Our target is the DUF6233 domain-containing protein from Streptomyces, and the binder is a nanobody, numbered straight along its chain.

Target sequence: MNDSSTSRLDMLHFARRIAVQQVEQIDRWIAAEERRETGQAREAASRPPDPDWLIEMGLGGRDPVYVHIGGCHMAGKRSRGVDRDQALRAVTEGIDACPHCRPDTELRVLD

Starting nanobody: QVQLVESGGRLVQTGGSLRLSCAASGDISSIKTMGWFRQAPGKEREFVAAILWSIGFDYYADSVAGRFTISRDNAKNTVALQMNSLKPEDTAIYYCAASRSFHSGSGYDYWGQGTQVTVSS

Backbone model:
């Protein structure tokens, strides 16, 4: 009776086309991941260096509360970078030094 | 006592620039913070910008960040507010204010009489 569906050769060609489509899809995923990794590396390389000193602003962003050494993990999200002279003046003018990172010791406030 | 006198407020076009000045006199050695506030008709007075006087650390309200710059002139005991890219929403009376404390919030000790800034469309 009629074998109208598909020859063995036709089935092999179809299987090959599916495999090629899968390879192409995986290639697209690889390219997307490579773009993501390159963008992350480029963004990190273009990021300004962490400041050496920080002034932490209080809730509402209007009052300074602490001076920190740059990179202090106790520094709040409202911390802004300052230079050494600004940090020194902040401590000597009465803004509290962070008790964890002790910028007053590092700045040698009493020297 | 500290006395503050603002100047420079006027009518400007949208997108224009304007520089306000505030002269401080009296017992200025006690000042820790100086800043600018503004009050539009029918609204509460709002923070604009401030500078920690001897430290030279400036900071801004989100609504003006990137457009306004506060600066000081130690030799003249003045504070300036450079306002760029002005919008009609910036229309207000601008007040200079000074505090003897770093922990002032909205409670500054000394206030000027204000200067009118009007931004037309």
């Amino acid at each position: 009776m009629n074998d109208s569906s598909t020859s063995r050769l036709d089935m092999l060609h179809f299987a090959r086309r599916i495999a090629v489509q899968q390879v192409e899809q995986i290639d697209r995923w690889i390219a997307a991941e490579e773009r993501r990794e390159t963008g992350q590396a480029r963004e990190a390389a273009s990021r300004p260096p962490d400041p050496d000193w920080l002034i932490e602003m209080g809730l509402g962003g209007r009052d300074p509360v602490y001076v920190h050494i740059g990179g202090c993990h106790m520094a709040g999200k409202r911390s802004r970078g300052v230079d050494r002279d600004q940090a020194l003046r902040a401590v000597t003018e009465g803004i509290d030094a962070c008790p964890h990172c002790r910028p007053d010791t590092e700045l040698r406030v009493l020297d | 006592q500290v006395q503050l006198v603002e100047s420079g407020g006027r009518l400007v076009q949208t997108g224009g620039s304007l520089r306000l000045s505030c002269a401080a006199s009296g017992d200025i050695s006690s000042i820790k913070t100086m800043g600018w506030f503004r009050q539009a008709p029918g609204k509460e007075r709002e923070f604009v910008a401030a500078i920690l006087w001897s430290i030279g650390f400036d900071y801004y309200a989100d609504s003006v960040a990137g457009r306004f710059t506060i600066s000081r002139d130690n030799a003249k005991n003045t504070v300036a507010l450079q306002m760029n890219s002005l919008k009609p929403e910036d229309t207000a009376i601008y007040y200079c204010a000074a505090s003897r404390s770093f922990h002032s919030g909205s409670g500054y000790d000394y206030w000027g009489q204000g200067t009118q800034v009007t931004v037309s469309s």

Nothing here was measured in a lab: a structure prediction model builds every complex, and its own rating of the interface decides what we call each effect.

### Design 1: F57I

The first swap is F57I, in the nanobody's second binding loop, CDR2. It is predicted to be harmful, so the starting sequence remains our template. In the template, the binder's F57 rests against the target's I55, M57, R80 and V82, a mostly greasy patch. The model cannot place I57 reliably, so we can't read its new contacts. Isoleucine is also greasy, but it is smaller and has no aromatic ring, and that lost surface is a likely reason for the drop.

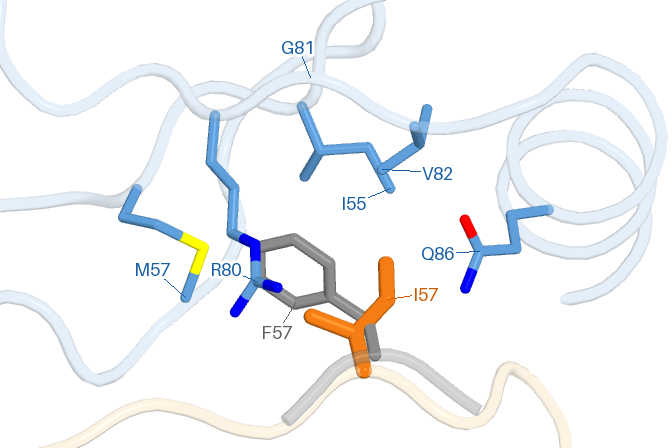
Close-up of F57I, with the old side chain in gray, the new one in orange and target residues, including I55, M57, R80 and V82, in blue. In every panel, a dashed line is a polar contact in that particular model; only those that persist from model to model count as bonds in the text.

### Design 2: G105W

Now we move to CDR3, the third binding loop, for G105W. This swap is predicted to be harmless: the design rates about level with the template, which we keep. G105 has no side chain, and its backbone hydrogen-bonds to the target's D63. In the new model that bond is gone, and W105 only grazes D63. Going from the smallest residue to the largest changes so little that this position probably has room around it, and the single hydrogen bond seems dispensable here.

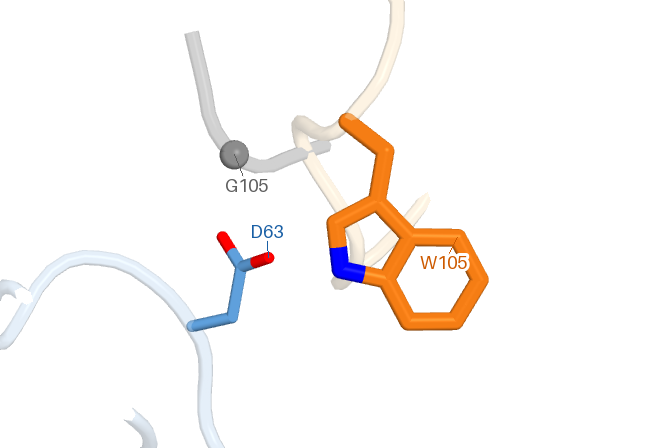
Close-up of G105W beside the target's D63, with the old binder laid onto the new pose.

### Design 3: D58Y with G105L

Two swaps come together here, D58Y in CDR2 and G105L in CDR3. The pair is predicted to be harmful, and the template stays as it was. D58 uses its backbone to hydrogen-bond to the target's R80, while Y58 settles into no lasting contact with the target. L105 makes only a light touch on D63, in place of the backbone hydrogen bond from G105. One plausible cost is the loss of a negative charge near the positive R80. Still, with both positions changed, we can't say which swap does the damage.

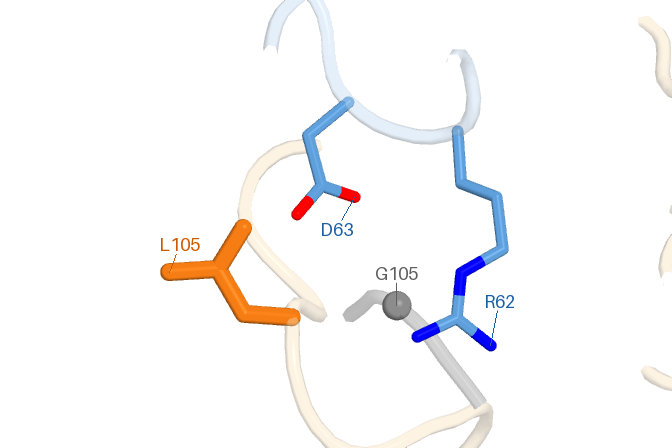
Close-up of G105L, with the target's R62 and D63.

### Design 4: I55Y with D58E

Both swaps sit in CDR2 this time: I55Y and D58E. Together they are predicted to be severely harmful, and we return to the template. The binder's I55 lies against the target's Q86, R89 and A90, on a helix. D58 again supplies its backbone hydrogen bond to R80. Neither Y55 nor E58 is placed with confidence, so the new contacts tell us nothing. Tyrosine is much bulkier than isoleucine and may not fit against that helix, but this pair alone doesn't prove it.

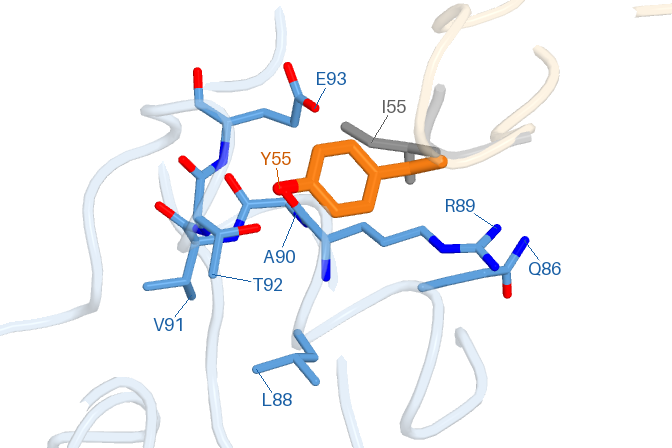
Close-up of I55Y, the variant laid onto the earlier design's pose, with the target's Q86, R89, A90 and E93 among the residues drawn.

### Design 5: I55L

Here is the same position with a much gentler swap, I55L, and nothing else changed. It is predicted to be severely harmful, so the template holds. Leucine has the same atoms as isoleucine and is just as greasy; only the branching differs. Yet the model no longer finds a dependable position for the side chain that sat against Q86, R89 and A90. Since size and greasiness are matched, the inference is that the shape of the side chain matters at this spot.

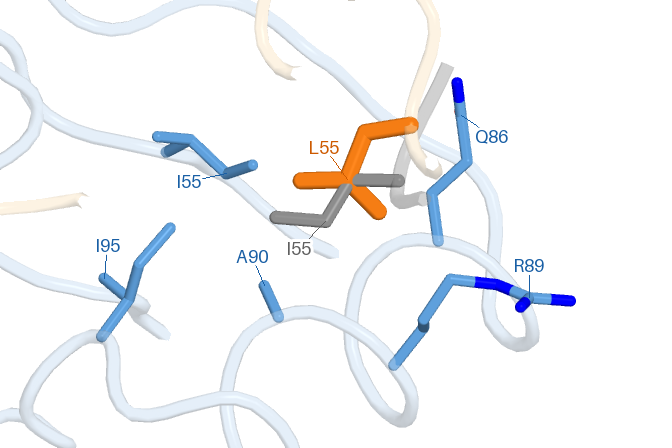
Close-up of I55L, with the target's I55, Q86, R89, A90 and I95.

### Design 6: Y59W

Next comes Y59W, near the end of CDR2, trading one aromatic residue for a larger one. It is predicted to be harmful, and the template is unchanged. Y59 lies against the target's M57 and R62, and its side chain hydrogen-bonds to the backbone of R62. W59 keeps all of that, then adds contact with P64 and a hydrogen bond to the backbone of G61.

The losses are elsewhere. K32 gives up its salt bridge with the target's E93, G56 its backbone hydrogen bond to Q86, and F102 its contact with P64. Perhaps the larger ring makes its own contacts at its neighbors' expense.

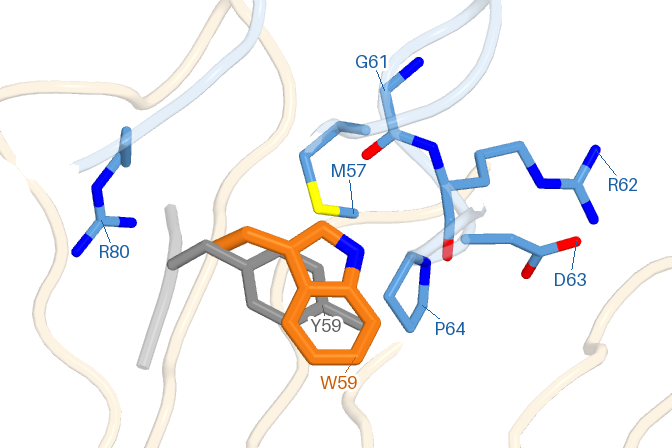
Close-up of Y59W, with the target's M57, G61, R62, D63, P64 and R80.

### Design 7: I55D with G105Q

This design carries I55D in CDR2 and G105Q in CDR3. The combination is predicted to be severely harmful, and the template carries on. Aspartate could in principle attract the target's R89, which is positively charged. But it is small and charged where I55 was greasy, so it can't replace the old contact with Q86, R89 and A90 in kind. Neither new residue has a trustworthy position in the model. The two swaps share the blame, although I55L has already shown how sensitive position 55 is by itself.

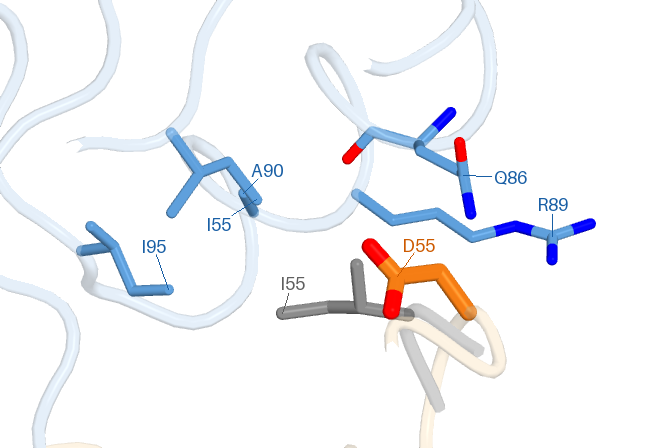
Close-up of I55D, the variant laid onto the earlier design's pose, with the target's I55, Q86, R89, A90 and I95.

### Design 8: Y59K

We come back to position 59 with Y59K, a single swap. It is predicted to be severely harmful, and the template survives again. Lysine takes away the aromatic ring that lay against M57 and R62, along with the side-chain hydrogen bond to the backbone of R62. It also brings a positive charge close to R62, which is itself positive, and that repulsion is a reasonable suspect. K59 has no reliable pose, so we can't check the idea against its contacts.

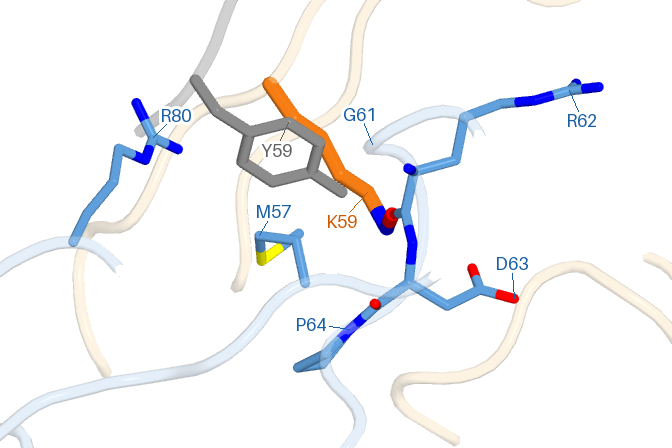
Close-up of Y59K, with the target's M57, G61, R62, D63, P64 and R80.

### Design 9: L52M with D58S

Two CDR2 swaps again, L52M and D58S. As a pair they are predicted to be harmful, leaving the template in place. L52 sits against the target's P64. M52 keeps that contact and reaches the target's M57 as well, so on contacts alone it looks no worse. S58, however, finds no stable partner, and the backbone hydrogen bond from D58 to R80 disappears. Serine also lacks the negative charge that suits an arginine. That makes D58S the more likely culprit, but the pair was never separated.

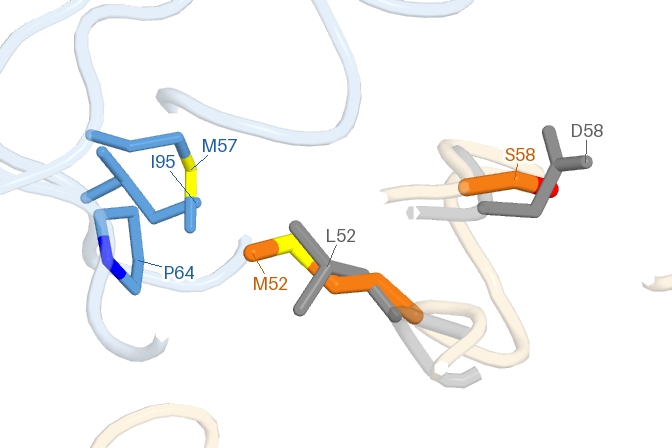
Close-up of L52M and D58S, with the target's M57, P64 and I95.

### Design 10: H103N with G105E

In CDR3 we make two swaps at once, H103N and G105E. Together they are predicted to be helpful, so this design becomes the new template, and N103 and E105 go forward with it.

The contacts don't explain why. The side chain of H103 had a hydrogen bond to the backbone of the target's P64, and the backbone of G105 had one to D63. Both are gone, and N103 and E105 each just skim D63. Glutamate and D63 are both negative, so charge offers no easy answer either. We accept the gain as predicted, and we can't divide it between the two swaps.

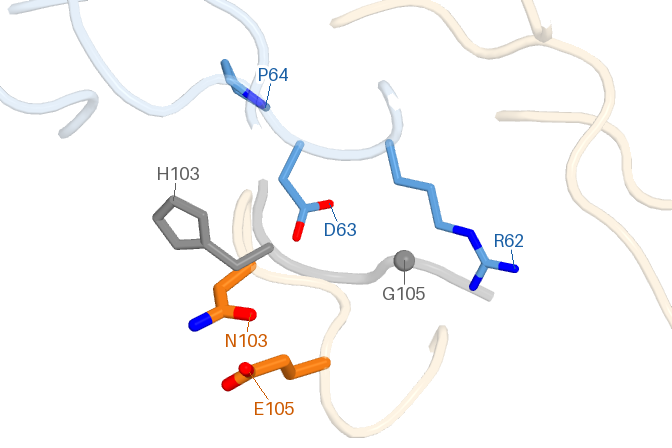
Close-up of H103N and G105E, with the target's R62, D63 and P64.

### Design 11: F57M with S104Y

On the new template we try F57M in CDR2 and S104Y in CDR3. The pair is predicted to be severely harmful, and the template stands. M57 still rests against the target's I55, R80 and V82 but loses the target's M57. S104 had bonded to D63 through both its backbone and its side chain. Y104 gives those up and turns to M57, G61 and R62, with new hydrogen bonds there.

Around them, F47 leaves R62, I55 leaves Q86, and G56 drops its backbone hydrogen bond to Q86. The binder's R72 also ends up near the target's R89, two positive charges close together. So new contacts at one site come with losses across the interface, and neither swap can be singled out.

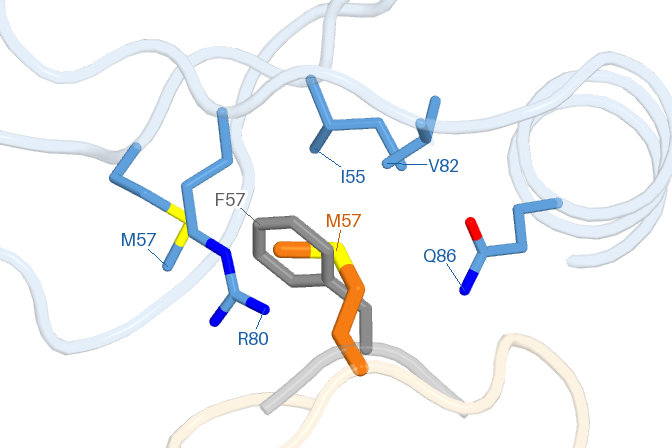
Close-up of F57M, with the target's I55, M57, R80, V82 and Q86.

### Design 12: I55Y with E105L

I55Y returns, now joined by E105L. This combination is predicted to be severely harmful, and we keep the template. There, the binder's I55 lies against Q86, R89 and A90, and its backbone also hydrogen-bonds to R89. E105 contributes only a light touch on D63. Neither replacement is modelled with confidence. Tyrosine's bulk at position 55 is again the natural suspect, since E105 had little contact to lose, but that remains an inference from a double change.

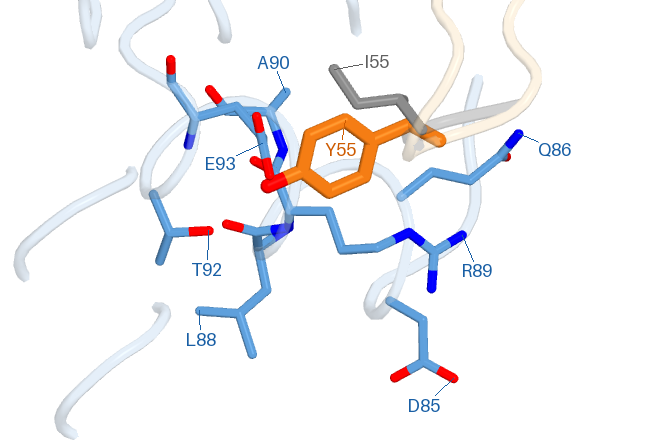
Close-up of I55Y, the variant laid onto the earlier design's pose, with the target's Q86, R89, A90 and E93 among the residues drawn.

### Design 13: S54P with Y59D

S54P and Y59D, both in CDR2, make up this design. They are predicted to be severely harmful together, and the template does not move. S54 has two links to the target: its backbone hydrogen-bonds to R89 and its side chain to E93. Proline has no hydroxyl group to replace the second. At 59, aspartate has no ring to lie against M57, G61 and R62. Both sites plausibly suffer, and neither new residue is placed well enough to tell us more.

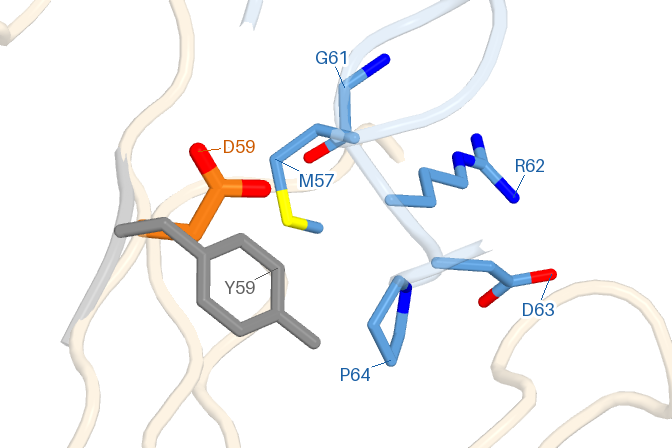
Close-up of Y59D, the variant laid onto the earlier design's pose, with the target's M57, G61, R62, D63 and P64.

### Design 14: Y59P with S104L

Here we combine Y59P in CDR2 with S104L in CDR3. The outcome is predicted to be severely harmful, so we go back to the template. Y59 loses its ring and its hydroxyl, and with them the means of making its old contacts. Leucine at 104 is greasy, and its side chain can't form the hydrogen bond that serine's makes with D63. Lost polarity or lost aromatic surface could each account for the drop. The model gives no dependable position for either residue.

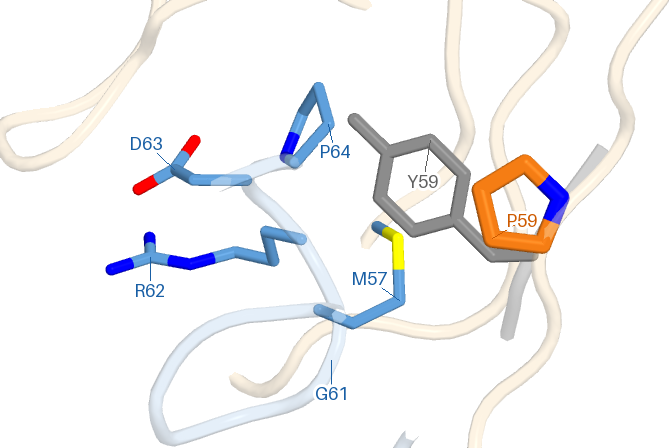
Close-up of Y59P, with the target's M57, G61, R62, D63 and P64.

### Design 15: G56D with Y59D

Y59D appears again, this time with G56D. The pair is predicted to be severely harmful, and the template is retained. Here we can read the contacts. D56 keeps the backbone hydrogen bond to Q86, and D59 forms a salt bridge with the target's R80, a sensible match of charges. N103 also gains a side-chain hydrogen bond to the backbone of G94.

Against that, Y59's contacts with M57, G61 and R62 are gone, F47 shifts from R62 to G61, and the side chains of S54 and S104 lose their bonds to E93 and D63. One new salt bridge apparently doesn't repay the lost aromatic surface and the losses around it.

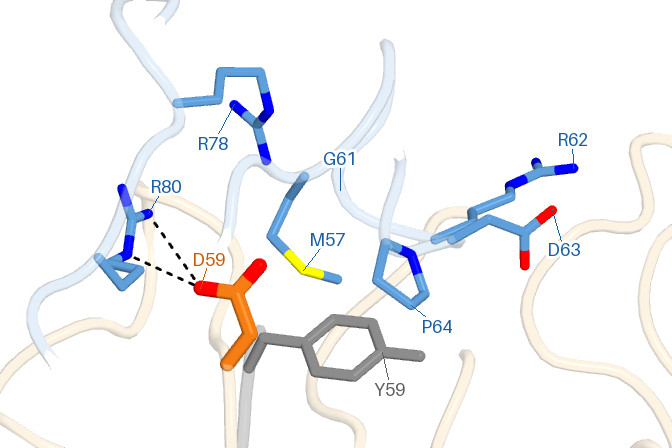
Close-up of Y59D, with the target's M57, G61, R62, D63, P64, R78 and R80.

### Design 16: F102W

A single swap in CDR3, F102W, replaces one aromatic residue with a bigger one. It is predicted to be severely harmful, and the template remains. F102 lies against the target's P64, E93 and I95. W102 keeps E93 and I95 and picks up G94, but lets go of P64. That is a modest change in contacts for such a large drop, so they explain it only in part. The extra size of tryptophan is the simplest candidate.

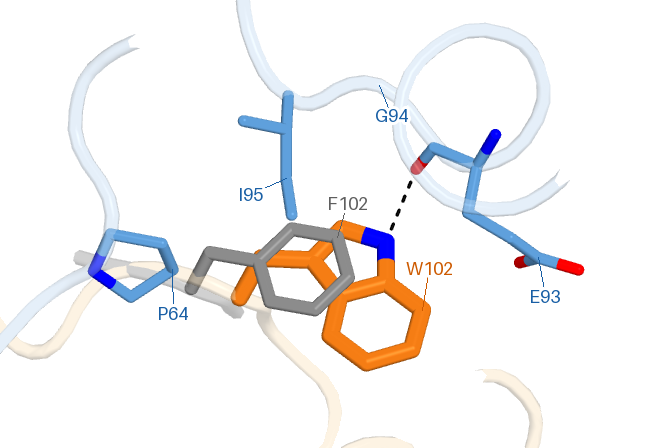
Close-up of F102W, with the target's P64, E93, G94 and I95.

### Design 17: L52Y

Back in CDR2, L52Y is made alone. It is predicted to be severely harmful, and the template is untouched. Judged only at position 52, that is surprising: Y52 keeps P64, adds the target's M57, and hydrogen-bonds through its side chain to the backbones of G61 and R62. F37 also gains contact with R62.

Meanwhile S54 loses its side-chain bond to E93, I55 its contact with R89, and Y59 its side-chain bond to the backbone of R62. The bulkier residue may be displacing contacts that matter more than the ones it brings.

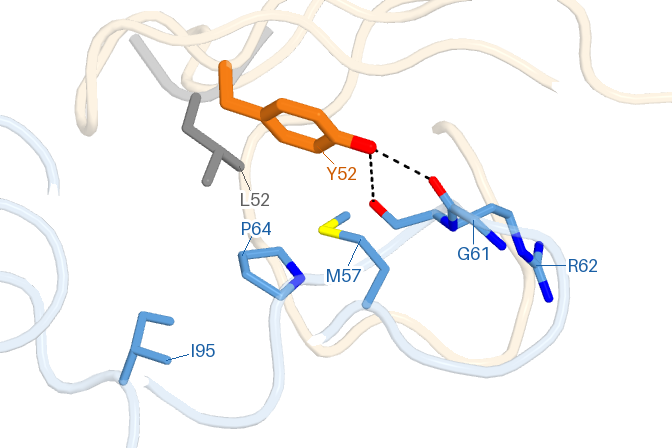
Close-up of L52Y, with the target's M57, G61, R62, P64 and I95.

### Design 18: Y59V

Position 59 gets one more single swap, Y59V. It is predicted to be harmful, and we stay with the template. Valine is greasy but small, with neither a ring nor a hydroxyl. It only skims M57, G61, R62 and R80, where tyrosine lay firmly against the first three and hydrogen-bonded to the backbone of R62. The likely lesson is that greasiness without tyrosine's reach and polar group falls short here.

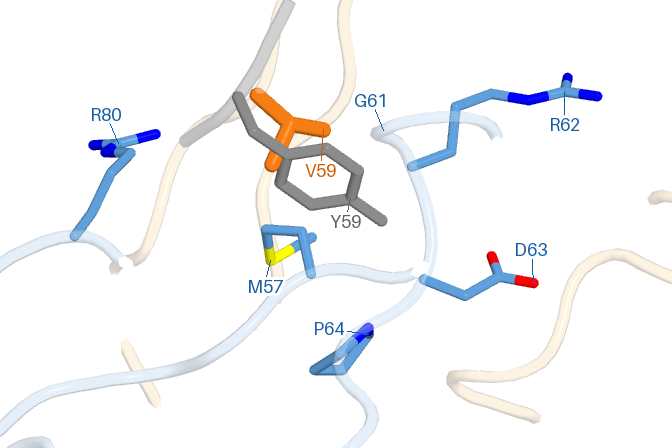
Close-up of Y59V, with the target's M57, G61, R62, D63, P64 and R80.

### Design 19: T33I

This swap, T33I, is in CDR1, the first binding loop. It is predicted to be helpful, and the design becomes the new template. T33 has no lasting contact with the target, so little is given up. I33 comes within light reach of R62, D63 and P64. A greasier side chain near P64 may add a little favorable surface, though such faint contacts explain the gain only partly.

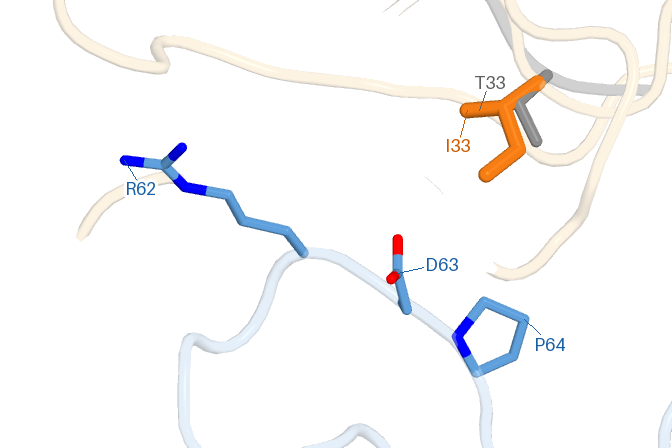
Close-up of T33I, with the target's R62, D63 and P64.

### Where we end up

The best design overall is this last one, carrying T33I, H103N and G105E. It is predicted to be far better than the starting nanobody, with moderate confidence in its modelled interface.

Final nanobody: QVQLVESGGRLVQTGGSLRLSCAASGDISSIKIMGWFRQAPGKEREFVAAILWSIGFDYYADSVAGRFTISRDNAKNTVALQMNSLKPEDTAIYYCAASRSFNSESGYDYWGQGTQVTVSS

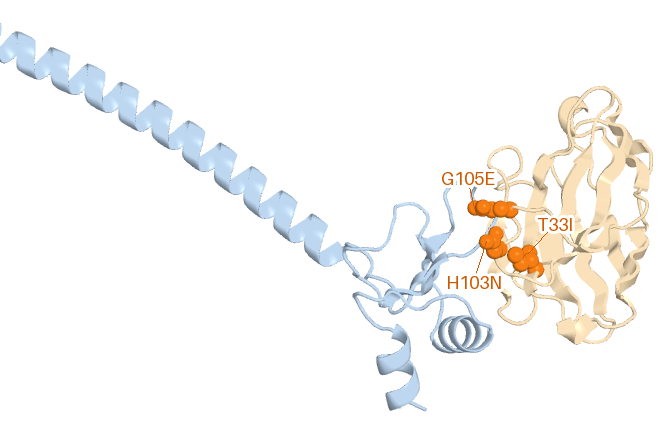
The whole final complex, with the target in pale blue, the binder in pale orange, and the side chains that differ from the start as orange spheres.

### What this target wants from a binder

The predictions favor a precisely filled CDR2. Position 55 wants isoleucine against Q86, R89 and A90: even leucine fails alone, and tyrosine and aspartate fail in combinations. Position 57 favors phenylalanine on the patch around the target's I55 and V82; isoleucine is worse alone, methionine worse in a pair. Position 59 wants tyrosine, for both its ring and its hydrogen bond to R62. Tryptophan, lysine and valine each fall short alone, as do aspartate and proline in pairs.

Leucine at 52 and phenylalanine at 102 suit the area around P64, and larger aromatics there are predicted to cost more than they bring. Aspartate at 58, facing R80, and the small polar serines at 54 and 104, bonding to E93 and D63, look worth keeping, though they were changed only alongside other residues. K32, which pairs with E93, was never tested.

There is more freedom at the edges. Position 105 tolerates tryptophan, and glutamate there is favored together with asparagine at 103. Position 33 favors isoleucine over threonine. Above all, avoid judging a swap by its own new contacts: several designs gain them locally and still fare worse as neighboring contacts disappear.